The target is a DUF1801 domain-containing protein from the Terrabacteria group.

Target sequence: MRSTAATVDEYLDTVPADRRAVLAQLRQLCLEYLTGYDEAMTYGMPGYSRNGTLEVGFNSQKHYVSLYILNKDVLDKHRQRFTDAGKGCIRYKKPEDIDFSVVVRILRDTVTSDATMCP

Starting nanobody, numbered sequentially along the chain: DVQLVESGGGLVQPGGSLRLSCAASESIANVYFLAWYRQGPGEQRELVAVIGRRGIATYADSVKGRFTISRDNAKNMVYLLMSNLRPEDTAVYYCNRGYNAPWGQGTQVTVSS

Every structure and outcome here is a computed prediction, and none has been measured in the lab.

What happens with G to L at position 98 of the binder, a CDR3 glycine that only grazes the target's Q25? The variant comes out behind the starting design in the prediction, with no reliable placement on the target. There may be no room for a side chain here, or the loop may need glycine's flexibility.

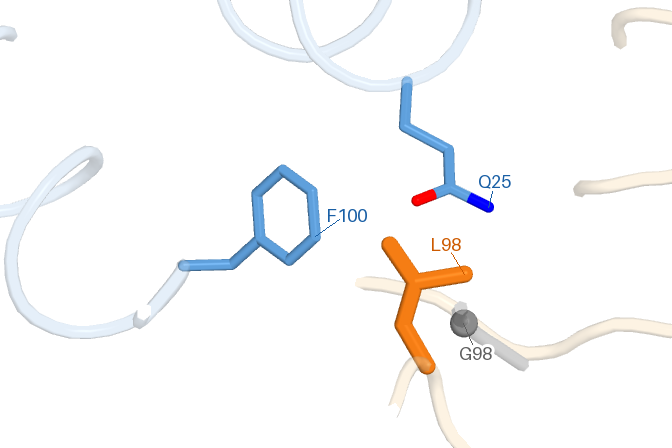
G to L at position 98 near target Q25 and F100, with the old side chain gray, the new one orange and target residues blue. Only one of the repeated predictions is pictured each time, with dashes for its possible hydrogen bonds; the text counts only contacts that most of the models share.

How about R to H at position 54, where the CDR2 arginine rests against target E32 and shares a backbone hydrogen bond with it? This mutation is expected to reduce affinity, and no convincing complex emerges. Histidine is shorter and mostly uncharged, so it is probably a poorer partner for the acidic E32.

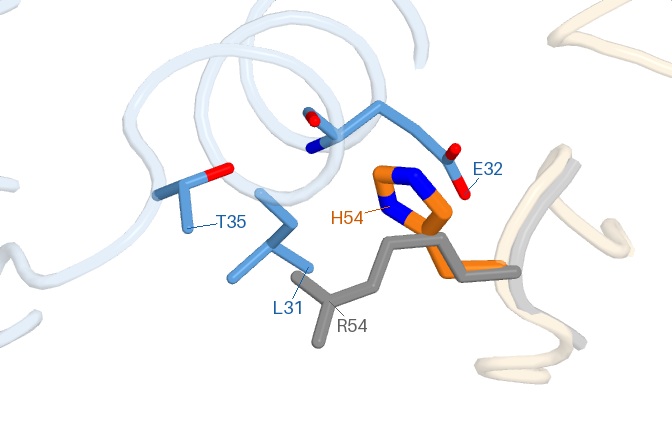
R to H at position 54, overlaid on the earlier pose, with target L31, E32 and T35.

What does Y to S at position 32 do? This CDR1 tyrosine lies against the target's L29 and Y33 and hydrogen-bonds to the latter. The prediction puts serine behind the incumbent and leaves its binding position uncertain. Serine keeps a hydroxyl, but presumably cannot cover the hydrophobic patch as a ring does.

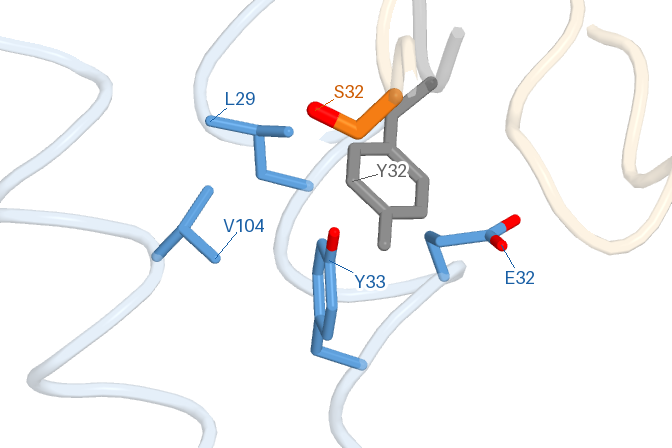
Y to S at position 32, with target L29, E32, Y33 and V104.

Next door, the binder's F33 leans on target Q25 and Q28, so what comes of F to Y at position 33? Predicted affinity falls, and the variant finds no clear way to dock. The only addition is a hydroxyl, which may be hard to accommodate in the interface.

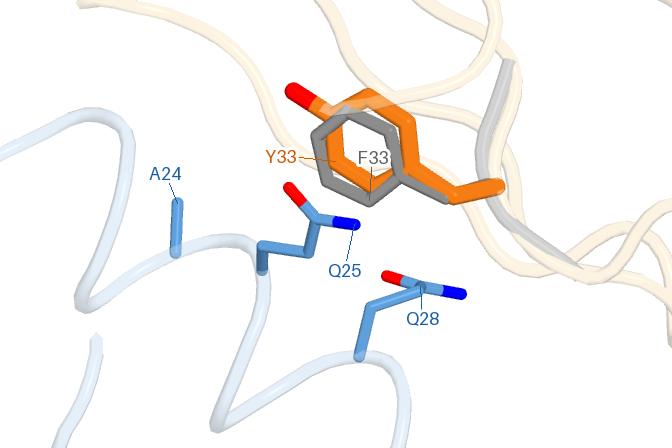
F to Y at position 33, overlaid on the earlier pose, with target A24, Q25 and Q28.

And F to W at position 33, replacing that same contact with target Q25 and Q28? Tryptophan also comes out behind in the prediction, without a dependable pose. Its double ring may be too bulky for the space beside the target helix.

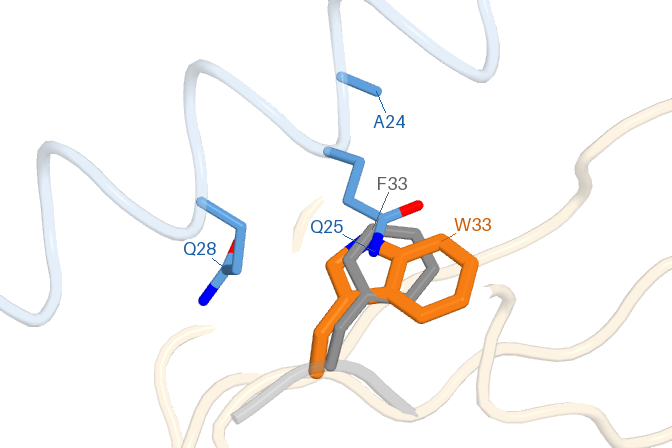
F to W at position 33, overlaid on the earlier pose, with target A24, Q25 and Q28.

What follows from I to Q at position 56? The CDR2 isoleucine touches target L31 and has a backbone hydrogen bond with Q28. The mutation is expected to reduce affinity, and the modelled complex becomes uncertain. A polar amide is likely a poor substitute for hydrocarbon next to a leucine.

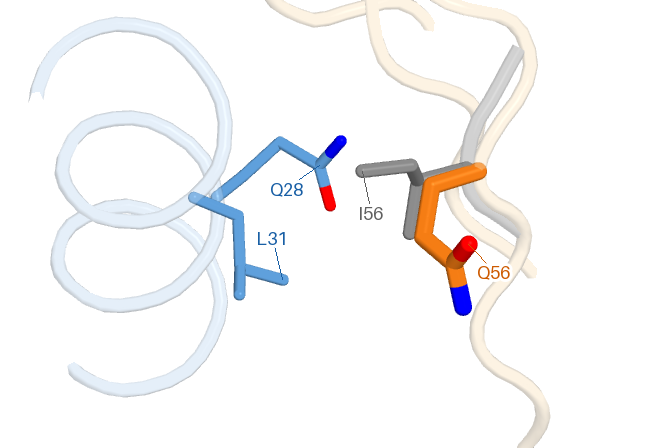
I to Q at position 56, overlaid on the earlier pose, with target Q28 and L31.

What if one round combines F to Y at position 33, I to Y at position 56 and N to F at position 100? In the incumbent, F33 meets target Q25 and Q28, I56 meets target Q28 and L31, and N100 in CDR3 just brushes target E96. The trio comes out behind in the prediction and cannot be placed reliably. No single mutation can be blamed, although the one at position 33 is already unfavorable alone.

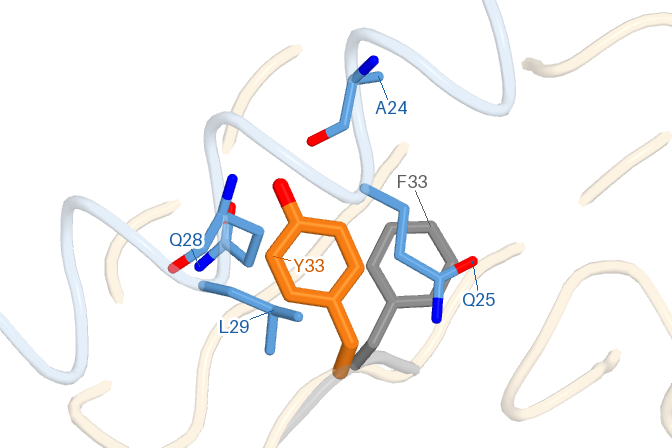
F to Y at position 33, overlaid on the earlier pose, with target A24, Q25, Q28 and L29.

How does R to Y at position 53 fare, given that this CDR2 arginine engages target E32 through a backbone hydrogen bond? It comes out ahead in the prediction and becomes the incumbent. Y53 keeps that bond and sets its ring against target Y33, while the binder's I56 gains packing and a backbone hydrogen bond with E32. The aromatic contact plausibly helps seat the whole loop.

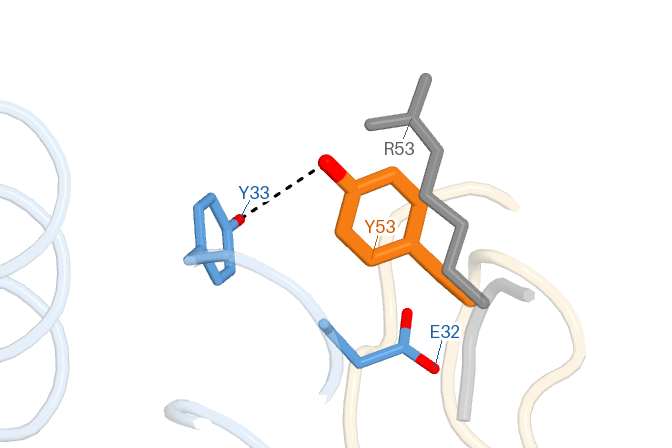
R to Y at position 53, with target E32 and Y33.

What about V to L at position 50, a CDR2 valine that sits against target Q28? Leucine is expected to enhance affinity and is carried forward. It spans target A24, Q25 and Q28, suggesting that the longer side chain fills spare room along the helix. Elsewhere, binder Y32 picks up target S101, binder F33 trades Q28 for target L29 and F100, and binder Y99 loses its backbone hydrogen bond to Q25. Some of the benefit may come from this resettling.

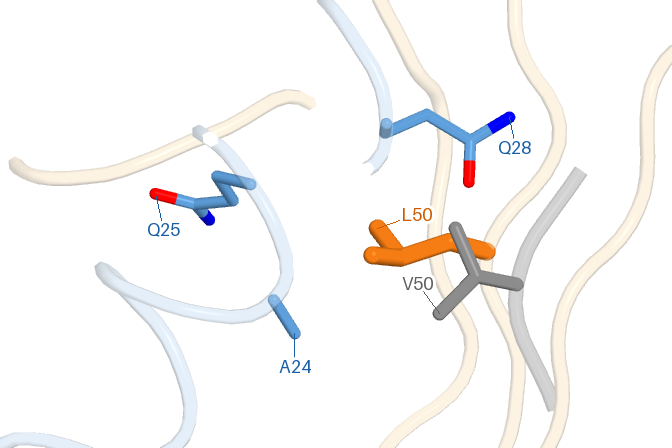
V to L at position 50, with target A24, Q25 and Q28.

The binder's neighboring I51 hardly reaches target Q28, so what does I to V at position 51 bring? The prediction is about level, and the incumbent keeps its isoleucine. Valine makes the same faint contact, so the missing carbon seems to matter little.

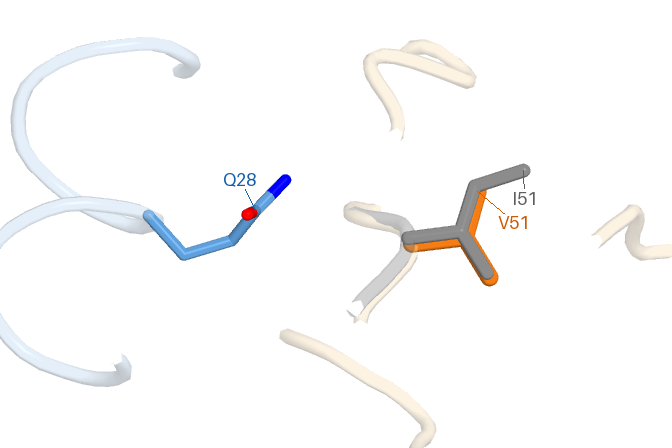
I to V at position 51, with target Q28.

What is the joint effect of G to F at position 55, Y to Q at position 99 and N to Q at position 100? G55 skims target E32, Y99 rests on target P95 and E96, and N100 by now also lies against E96. Together they are expected to reduce affinity. F55 makes a backbone hydrogen bond to E32, but Q99 shifts to target A21 and Q100 has no lasting partner. Binder F33 regains target Q28, while framework Y37 loses a hydrogen bond to target Q25. Losing the original CDR3 contacts may be the cost, though this round cannot separate the mutations.

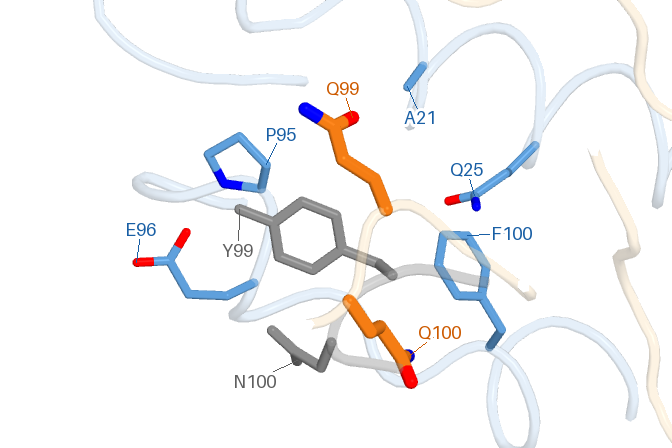
Y to Q at position 99 and N to Q at position 100, with target A21, Q25, P95, E96 and F100.

What does I to Y at position 56 do by itself? The isoleucine now nestles against target L31 and E32, with backbone hydrogen bonds to Q28 and E32. Tyrosine lands far behind in the prediction, with no trustworthy pose. Taken with the glutamine result, this suggests the site suits a compact, nonpolar side chain.

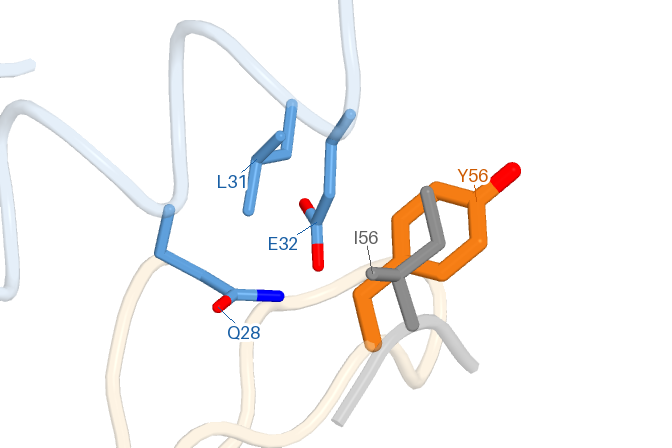
I to Y at position 56, with target Q28, L31 and E32.

With the binder's F33 now against target Q25, L29 and F100, how does F to Y at position 33 play out? It is expected to reduce affinity sharply, and no well-defined complex forms. Burying a hydroxyl near these hydrophobic residues is probably costly.

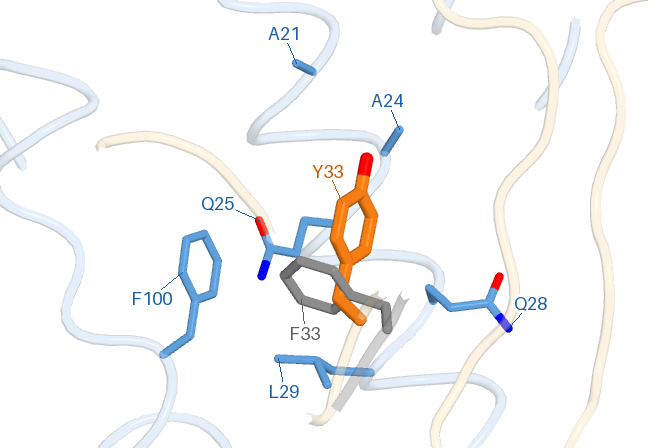
F to Y at position 33, with target A21, A24, Q25, Q28, L29 and F100.

What of F to H at position 33, at the same site beside target Q25, L29 and F100? Histidine comes out far behind in the prediction, and its docking is unresolved. A smaller, more polar ring likely cannot reproduce phenylalanine's hydrophobic fit.

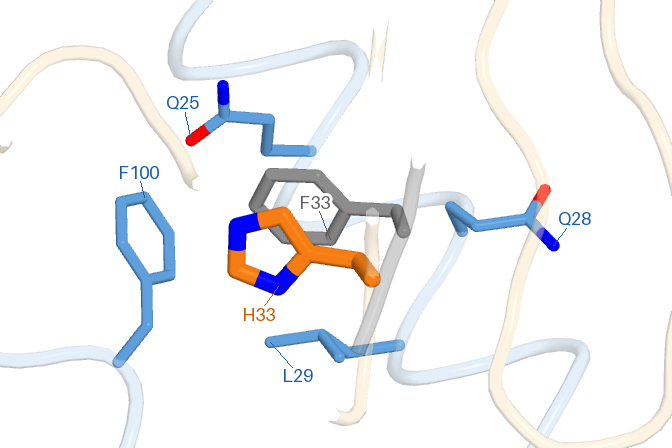
F to H at position 33, with target Q25, Q28, L29 and F100.

How does the design respond to G to A at position 98, where glycine still only grazes target Q25? Predicted affinity drops steeply. Alanine keeps the glancing contact and binder Y37 gains one with target A21, so the contacts do not explain the loss. Since leucine is also unfavorable, CDR3 may need a backbone shape that glycine adopts most easily.

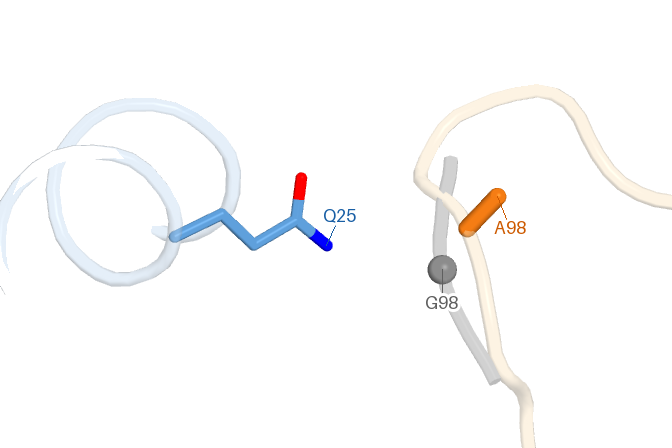
G to A at position 98, with target Q25.

What happens when N to D at position 30, Y to F at position 53 and A to Q at position 57 arrive together? N30 in CDR1 has no consistent target contact, Y53 lies against target E32 and Y33 with a backbone hydrogen bond to E32, and A57 brushes target Q28. The combination comes out ahead in the prediction, and all three join the incumbent. The contacts are essentially unchanged, so they neither explain the gain nor single out a mutation. They do suggest that position 53 can do without its hydroxyl.

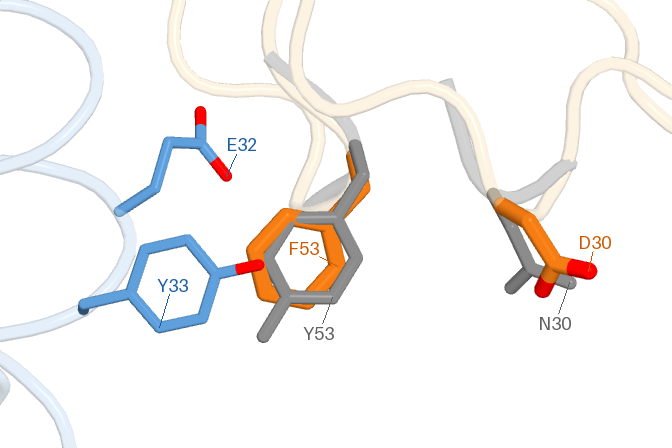
Y to F at position 53 and N to D at position 30, with target E32 and Y33.

On this new incumbent, where F33 still meets target Q25, L29 and F100, what comes of F to Y at position 33? The variant falls far behind in the prediction. The tyrosine hydrogen-bonds to Q25 and stays against Q25 and L29, but loses F100. Binder Y32 and Y99 gain contacts with target Y33 and V22 respectively, while binder L50 loses Q25 and binder G52 loses its backbone hydrogen bond to target E32. The new polar bond apparently cannot repay the disturbed fit.

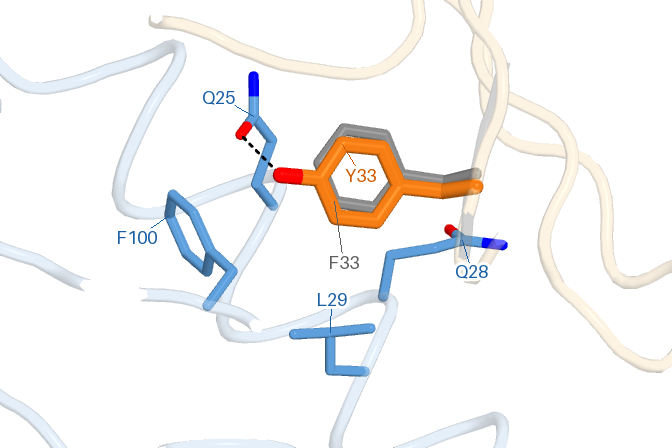
F to Y at position 33, with target Q25, Q28, L29 and F100.

The best design overall carries N to D at position 30, V to L at position 50, R to F at position 53 (by way of Y) and A to Q at position 57. It comes out far ahead of the start in the prediction, with moderate confidence in the modelled interface.

Final sequence: DVQLVESGGGLVQPGGSLRLSCAASESIADVYFLAWYRQGPGEQRELVALIGFRGIQTYADSVKGRFTISRDNAKNMVYLLMSNLRPEDTAVYYCNRGYNAPWGQGTQVTVSS

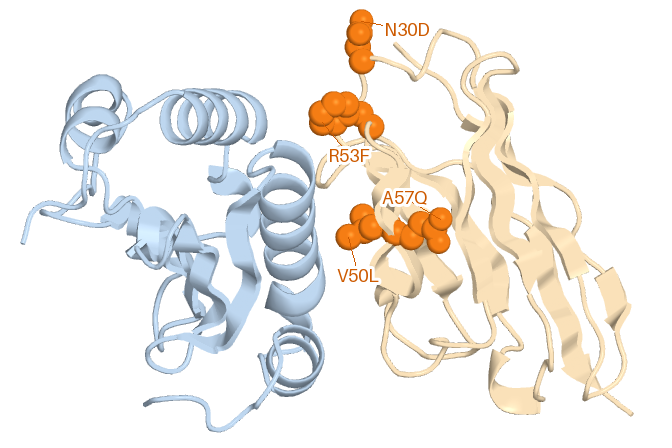
The final complex, with the target pale blue, the binder pale orange and side chains that differ from the start as orange spheres.

The predictions favor a binder that lays well-fitted hydrophobic side chains along the target helix spanning A21 to Y33. In CDR2, that means leucine at position 50 over target A24, Q25 and Q28, an aromatic ring at 53 against target Y33, and isoleucine at 56 beside target L31. The same loop holds target E32 through backbone hydrogen bonds, with arginine preferred to histidine at 54. In CDR1, they favor tyrosine at 32, which ends up against target F100, S101 and V104, and phenylalanine at 33, against target Q25, L29 and F100.

The binder's Y37 and T58 add hydrogen bonds to target Q25 and Q28 respectively, its K64 forms a salt bridge with target D9, and its Y99 rests on target F100, though no round tests these alone. The changes to avoid, going by the predictions, are a larger or more polar ring at 33, a polar or bulky replacement at 56, a small polar residue at 32, and even a small side chain in place of the glycine at 98.